How do you get a grip on helices studded with carboxylates? That is the problem at this site on RaiA, a ribosome-associated translation inhibitor from Pseudomonadaceae. A glutamate or aspartate can accept hydrogen bonds, pair with a cation or offer its short carbon stem for packing, but covering it costs it some of its water. The binder here is a 123-residue nanobody, numbered straight along the chain instead of by an antibody scheme.

Target: MQILVNSNHSVDVTSSLEEHVKATVESELERFDDQLTRVEVHLNDENSGKSGPQDKRCQMEARVKGHEPISTSHKADSLNLAIDGCAEKLSHALAHALDKKLNHH

Starting nanobody: QVQLVETGGGLVQAGGSLRLSCVASGGNFRIYYMGWFRQAPGKERDFVAGILYKKNRIYYQDSVKGRFTISRDNAKNTVYLQMNSLKPEDTAVYYCKAIVRNRGSGGESSKVWGRGTLVTVSS

Here is the predicted structure of the unmutated complex.
């Protein structure tokens, strides 16, 4: 899968941040790799660098072969927590959408 | 239920070294990622270093490159952080994070954090 990382004006996407995002998405979505073409990641700091509760936001959109795209989002106190939560939600959403056995368990 | 236990923290003078260990245990699981984060007082938890297991890809925060080395022992489900040339700015609680998949969970990943180990670097 291809991983694209974008941000708003208040989040500076360094090479280290981009590498961490790619590592997280690759590890969380590894079992879906054959079914995904691309994952788009959008990072946002809603307080423009000022501290505040759950002011960091991550959105992810997975492009799924033979299925409409699946999107999730997560807000947290830090970018790392927002990224982690968003990837977990996306993994759960992909499992639910692509594995009929998930309705059973 | 996977648990992570960090050891190796302590007090060290600037320029010194410490080696942190993180052991994953508890049940039947496979590790996909292990990494280190740190939290200084009044700051958010920040990424330090990580290993993506499948591709054996290693990542470092820019401020620790050349000073810190992450490594793993697959037989022991352990990652290490060798911290050299320590600075007072490295003072923090260091947390281990893992992404694992438990057998019988439908292939869903779980994020696990350790309790942390304190590293204090005095000038």
């Amino acid at each position: 899968m291809q991983i694209l990382v974008n941000s708003n004006h208040s989040v500076d996407v360094t090479s280290s941040l981009e590498e961490h995002v790619k590592a997280t998405v690759e590890s969380e979505l590894e079992r879906f790799d054959d079914q995904l073409t691309r994952v788009e990641v959008h990072l946002n700091d809603e307080n423009s660098g000022k501290s505040g509760p759950q002011d960091k936001r991550c959105q992810m959109e997975a492009r799924v072969k033979g299925h409409e795209p699946i999107s999730t989002s997560h807000k947290a106190d830090s970018l790392n927590l927002a990224i982690d939560g968003c990837a977990e939600k996306l993994s759960h959403a992909l499992a639910h959408a692509l594995d009929k056995k998930l309705n059973h368990h | 239920q996977v648990q992570l236990v960090e050891t190796g923290g302590g007090l060290v003078q600037a320029g010194g070294s410490l080696r942190l260990s993180c052991v994953a245990s508890g049940g039947n699981f496979r590790i996909y990622y292990m990494g280190w984060f740190r939290q200084a007082p009044g700051k958010e938890r920040d990424f330090v270093a990580g290993i993506l297991y499948k591709k054996n890809r290693i990542y470092y925060q820019d401020s620790v490159k050349g000073r810190f080395t992450i490594s793993r022992d697959n037989a022991k489900n352990t990652v290490y952080l060798q911290m050299n040339s320590l600075k007072p700015e490295d003072t923090a609680v260091y947390y281990c994070k893992a992404i694992v998949r438990n057998r019988g969970s439908g292939g869903e990943s779980s994020k696990v954090w350790g309790r942390g180990t304190l590293v204090t670097v005095s000038s």

All structures here are computed, and every verdict on binding comes from a predicted interface, with nothing measured. At the outset, the nanobody's CDR2 lies along target E19, A23, E26 and S27, CDR3 reaches target E28, E30, D84 and E88, and the framework meets target S16, H20, S78 and N80. Substitutions are always in the nanobody, and each mutant is built on and compared with the running best.

The way I see it, K111Y is a large predicted gain for binding. The CDR3 lysine forms a salt bridge with target E88 and rests against D84, hydrogen bonding to its backbone. Tyrosine gives up the bridge but keeps the backbone bond, lays its ring against target E28, D84 and E88, and hydrogen bonds to E28. My inference is that a broad ring with a polar tip fits this gap between helices better than a flexible cation. Elsewhere, framework R45 and F47 gain backbone hydrogen bonds with target N80 and S16, while binder K55 loses its bridge to target E26 and I99 its packing against E28. This becomes the running best.

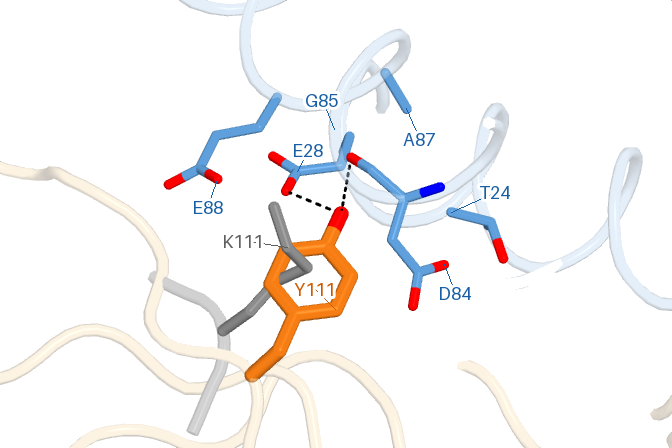
K111Y near target E28, D84 and E88, with the old side chain in gray, the new one in orange and target residues in blue. Throughout, dashed lines are the polar contacts of just the one model drawn; some don't hold up in repeat predictions, and the text doesn't count them.

The short version for Y111F: likely much worse binding. Phenylalanine still touches target E28 and D84 and picks up T24, but the hydrogen bonds to E28 and the D84 backbone disappear, along with the E88 contact. The only chemical difference is the hydroxyl, which suggests that it helps seat the ring in this version of the interface. Y111 stays.

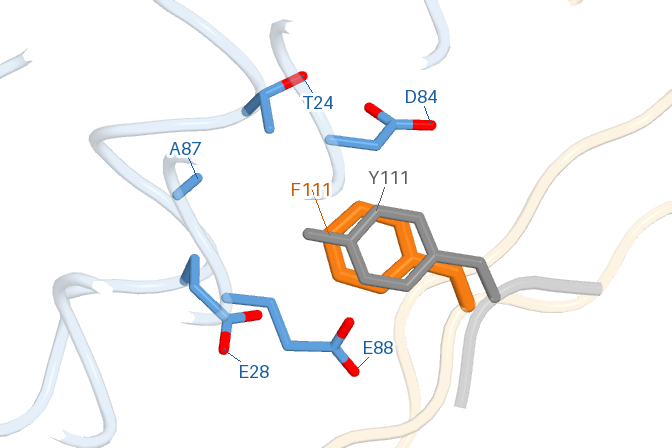
Y111F with target T24, E28, D84, A87 and E88.

Engagement of the target by the K55Y+R57H+Y59D+S109E mutant is predicted to wane sharply. In the running best, binder K55 pairs with target D33, R57 pairs with E26, Y59 covers E19, K22 and A23 while hydrogen bonding to E26, and S109 hydrogen bonds to E28. The mutant docks differently: Y55 moves to target E88 and H92, H57 to D84, and D59 to S78, N80 and L81, while E109 finds no lasting partner. Trading cations away and adding acids plausibly suits this surface poorly, but no single substitution can be blamed. None is kept.

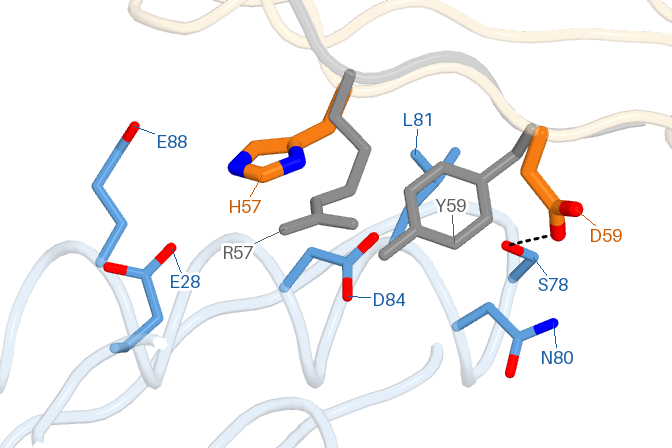
Y59D and R57H near target S78, N80, L81 and D84, with the earlier binder superimposed on the mutant's pose.

Were the binder to take on K55Y+Y59E+I99V+S109N, the expected result would be a large loss of binding. The prediction settles on no reliable arrangement, so there are no new contacts to read. The substitutions remove the cation facing target D33, put an acid where the ring lay beside target E19 and E26, and alter two CDR3 residues near target E28. Any of these could contribute, and the set is dropped.

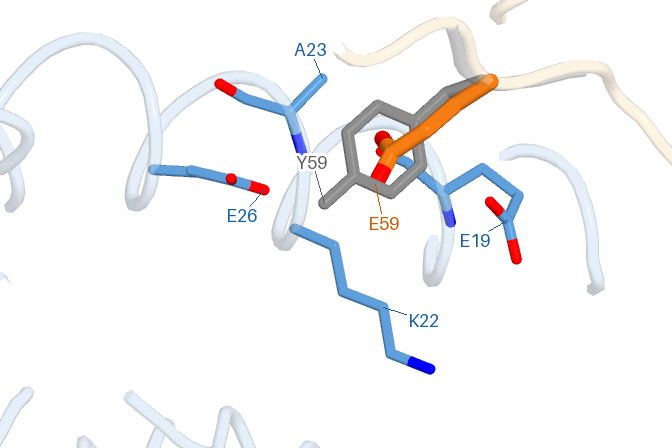
Y59E beside target E19, K22, A23 and E26, with the mutant superimposed on the earlier design's pose.

Predicted binding affinity following E108R turns out higher. The CDR3 glutamate merely leans against target H92. Arginine keeps that contact, adds a hydrogen bond to it and forms a salt bridge with target E88. The charge reversal probably helps by giving E88 a cationic partner again while leaving Y111 in place. This is the new running best.

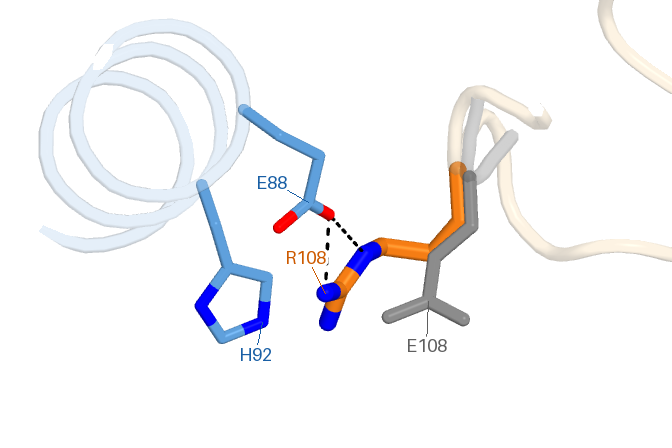
E108R with target E88 and H92.

For Y33L+L52V+K54R+K55R, the predicted change in binding is an increase. Binder L33 touches target A23 as the tyrosine did, and V52 covers the same A23, E26 and S27 patch as the leucine. R55 keeps the bridge to target D33, while R54 retains the contact with target E30 and adds a hydrogen bond to its backbone. Binder I99 regains its packing against target E28, and D62 loses a hydrogen bond to target S15. Smaller hydrophobic side chains may let the helix sit more snugly, but the credit belongs to the group, and all four are carried forward.

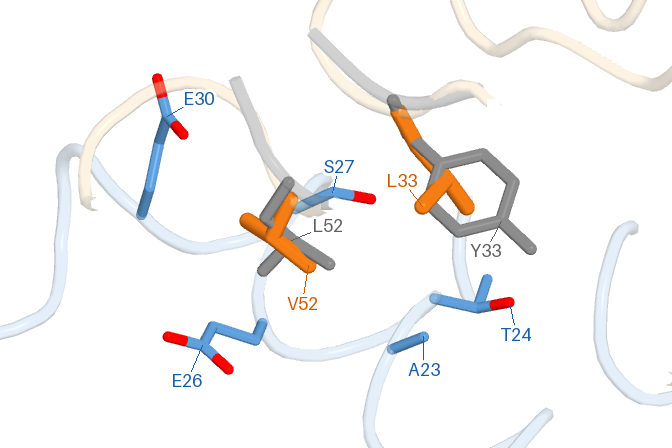
L52V and Y33L facing target A23, T24, E26, S27 and E30.

As I read it, N102D is a non-event for predicted binding. Neither the asparagine nor the aspartate at this CDR3 position makes a sustained contact with the target. An extra negative charge seems harmless away from the interface, and the running best keeps N102.

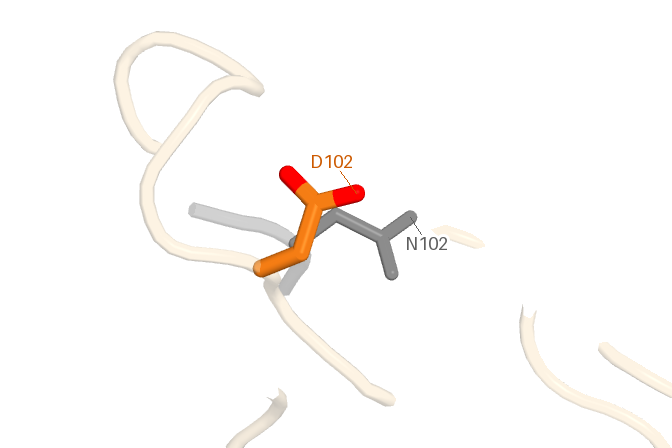
N102D, with no target residue near enough to be drawn.

In short, R54Q likely brings no change in binding. Glutamine still rests against target E30 but loses the hydrogen bond to its backbone. Binder R55 picks up a salt bridge to E30 and F47 reaches target A23, while Y32, L33 and I99 lose packing contacts. R55 may be compensating, and the backbone bond alone is unlikely to explain the preceding gain. R54 stays.

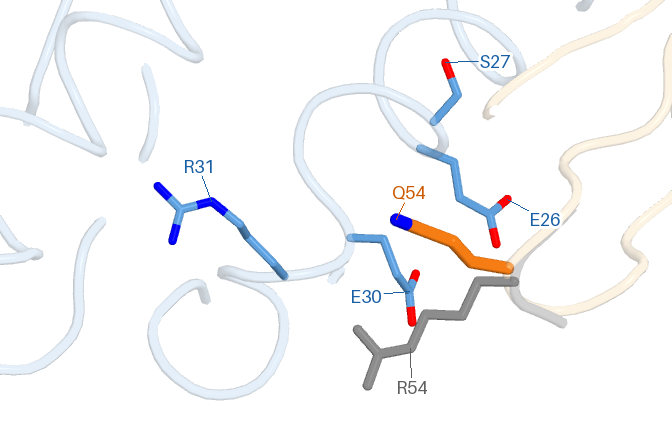
R54Q near target E26, S27, E30 and R31.

Modelled engagement of the target by the R57E mutant persists essentially unchanged. A salt bridge with target E26 becomes a close approach of two negative charges, and binder Y59 also loses its hydrogen bond to E26. The contacts do not explain why this costs so little, though water may screen the charges. The substitution is not adopted.

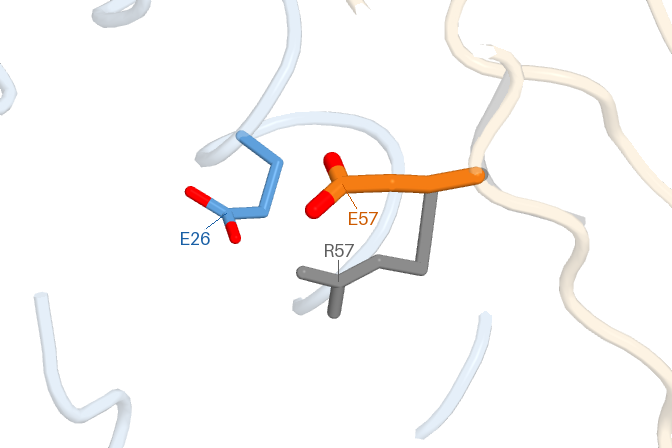
R57E next to target E26.

With Y59F, the expected result would be about the same binding. Phenylalanine covers target E19, K22 and A23 just as tyrosine does, and touches E26 without the hydrogen bond. I infer that the ring's coverage of the helix matters more here than its hydroxyl. The running best retains Y59.

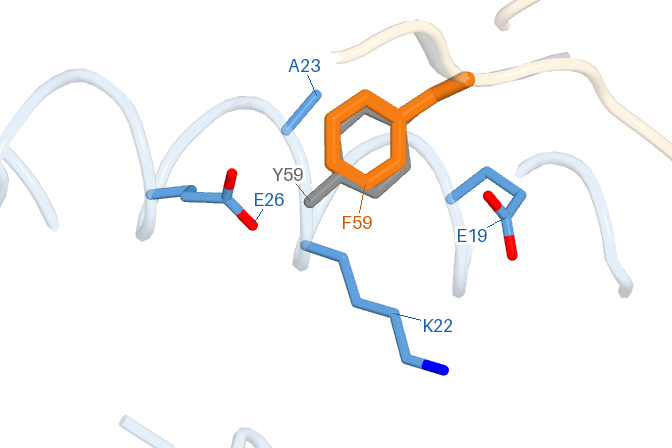
Y59F against target E19, K22, A23 and E26.

Predicted affinity following R30K+Y59D+S109G+Y111G comes out far lower, and the complex has no dependable modelled geometry. Binder R30 only grazes target E30 to begin with. The other substitutions strip away both the ring over target A23 and the ring between E28, D84 and E88, along with the serine that hydrogen bonds to E28. Losing so much contact surface is a plausible cause, though the effects cannot be separated. Nothing is carried forward.

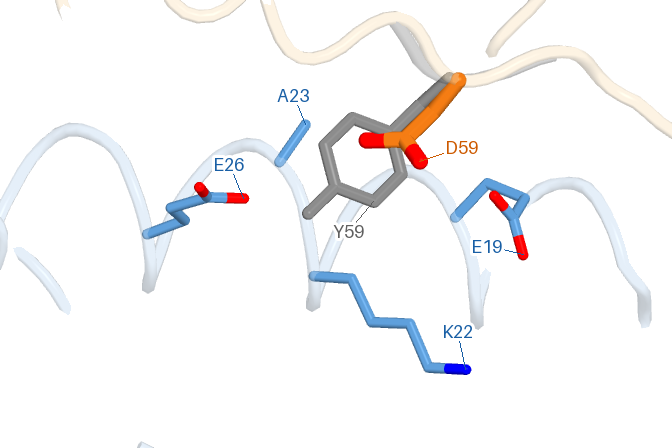
Y59D by target E19, K22, A23 and E26, with the mutant overlaid on the earlier design's pose.

For R101T, the predicted change in binding is essentially none. The arginine forms a salt bridge with target E28 and hydrogen bonds to its backbone, but it also sits near the positive charge of target R31. Threonine makes no persistent contact, so attraction and repulsion may be leaving together. Nearby, binder Y32 and R54 lose interactions with target E30, and F47 gains the A23 contact that L33 loses. R101 stays.

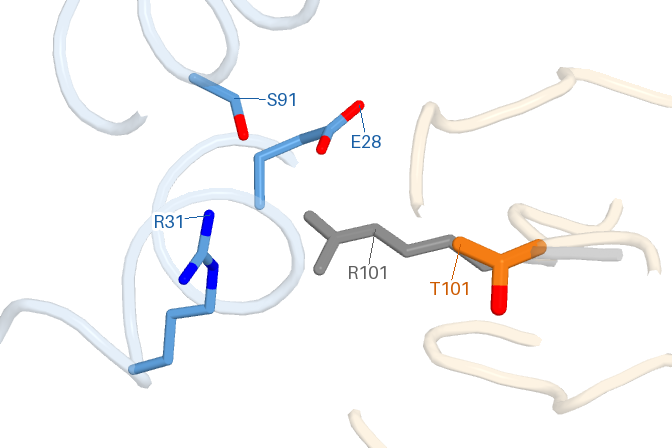
R101T with target E28, R31 and S91.

To my eye, Y32W+I99F+S109H+Y111D is a large predicted loss for binding. W32 leaves target E30 and only brushes S27, F99 shifts from target E28 to T24 and D84, and H109 skims E28 and E88 without the serine's hydrogen bond. D111 replaces the well-seated ring with a negative charge beside target D84. Binder R54, Y59 and K97 lose contacts too. I suspect the dismantling of the contacts around target E28, without being able to single out a substitution. The set is discarded.

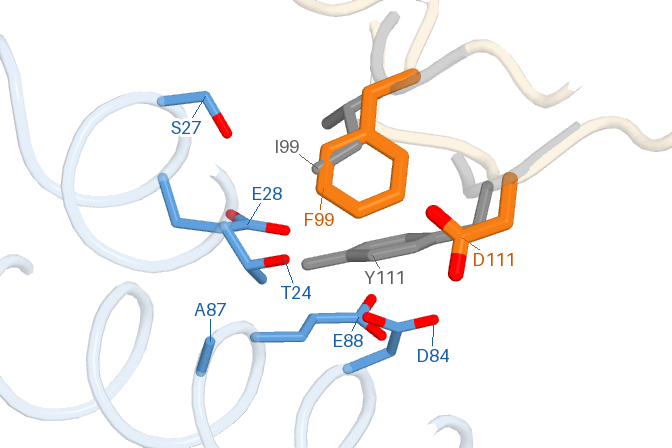
Y111D and I99F among target T24, S27, E28, D84, A87 and E88.

The short version for Y32I: likely no change in binding. The CDR1 tyrosine lies against target E30, whereas isoleucine contacts S27 and E28. Binder F47 and D62 gain contacts with target A23 and S15, while Y59 and I99 lose theirs with E19 and E28. This looks like an even trade at a position that does not need a ring, and Y32 is retained.

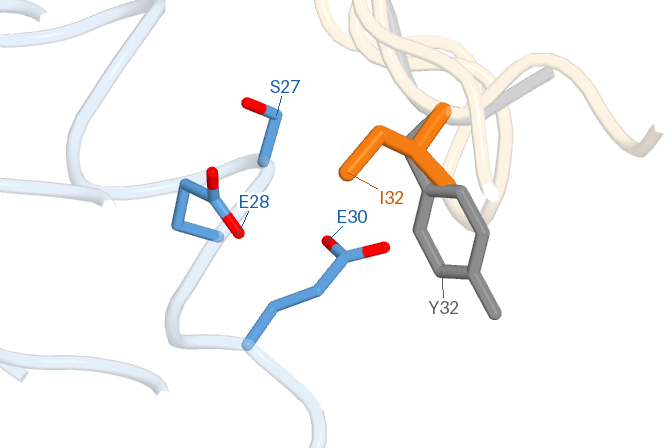
Y32I near target S27, E28 and E30.

Engagement by the Y32R+L33A+G104S+Y111F mutant is predicted to hold about level. R32 turns the packing against target E30 into a salt bridge, A33 leaves target A23 and just reaches S27, and position 104 stays clear of the target. F111 again lacks the hydrogen bond to target E28, but this time it stays against E28, D84 and E88. The cost of losing that hydroxyl therefore seems to depend on context. The new bridge or the substitutions adopted in between could be cushioning it. The running best is unchanged.

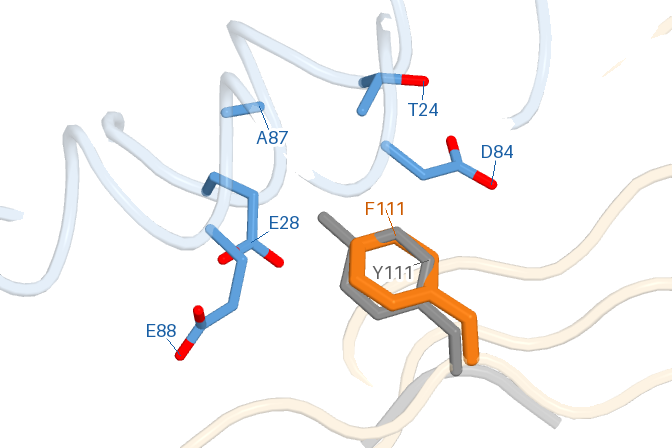
Y111F with target T24, E28, D84, A87 and E88.

Were the binder to take on R30Y+L33N+Y59D+Y111W, the prediction is a large loss of binding. The nanobody docks in another orientation. W111 leaves the gap between target E28, D84 and E88 for K22, A23 and E26, where Y59 used to lie, and D59 ends up at target R31. N33 moves from target A23 to S27 and E30, and Y30 loses even the arginine's glancing contact. Changing both tyrosines together may remove what holds the original orientation. These substitutions are dropped.

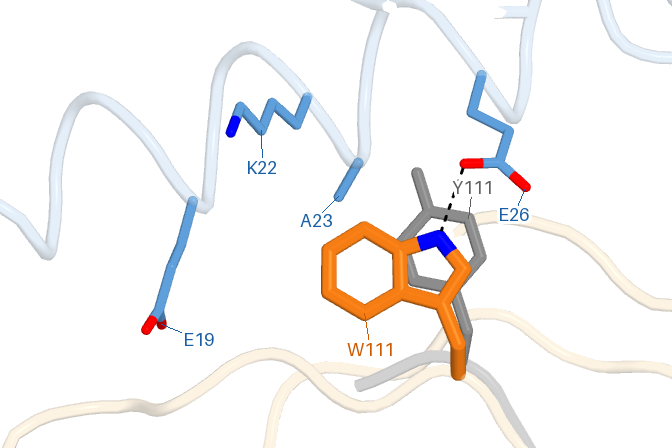
Y111W by target K22, A23 and E26, with the earlier binder superimposed on the mutant's pose.

The best design overall is the starting nanobody with Y33L+L52V+K54R+K55R+E108R+K111Y. It has a confidently modelled interface and is predicted to bind far better than the start.

Final nanobody: QVQLVETGGGLVQAGGSLRLSCVASGGNFRIYLMGWFRQAPGKERDFVAGIVYRRNRIYYQDSVKGRFTISRDNAKNTVYLQMNSLKPEDTAVYYCKAIVRNRGSGGRSSYVWGRGTLVTVSS

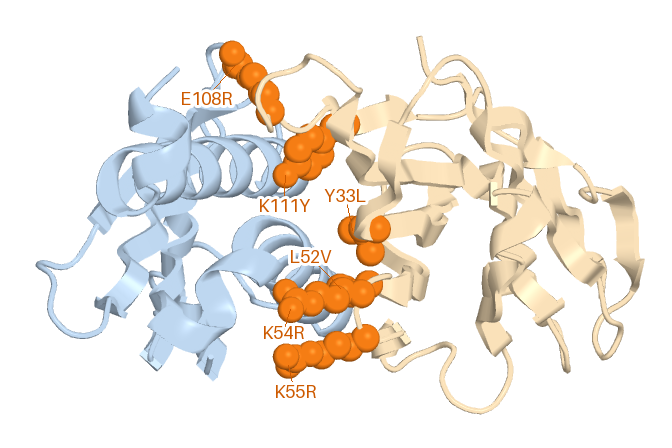
The whole final complex, with the target in pale blue, the nanobody in pale orange and the side chains that differ from the start as orange spheres.

What the predictions favor on this target is aromatic coverage backed by well-placed cations. The clearest case is binder position 111, where tyrosine fits among target E28, D84 and E88 and hydrogen bonds to E28. Phenylalanine there is costly in one setting and tolerated in another. Position 108 prefers arginine to glutamate beside target E88. At position 59, either tyrosine or phenylalanine covers target E19, K22 and A23. Modest hydrophobic residues at 33 and 52 and arginines at 54 and 55 are favored as a group, facing the stretch from target A23 to D33. Framework F47 against target S16, E19 and H20, and CDR3 K97 paired with target D84, complete the modelled interface, though neither is varied here.

Binder positions 32, 54, 57, 101 and 102 each tolerate the single substitution tried, so a salt bridge in a model is not necessarily important. The predictions argue against combinations that put an acid at 59, replace S109, or put glycine, aspartate or tryptophan at 111. Every such mutant is expected to bind much worse, although none isolates the substitution responsible.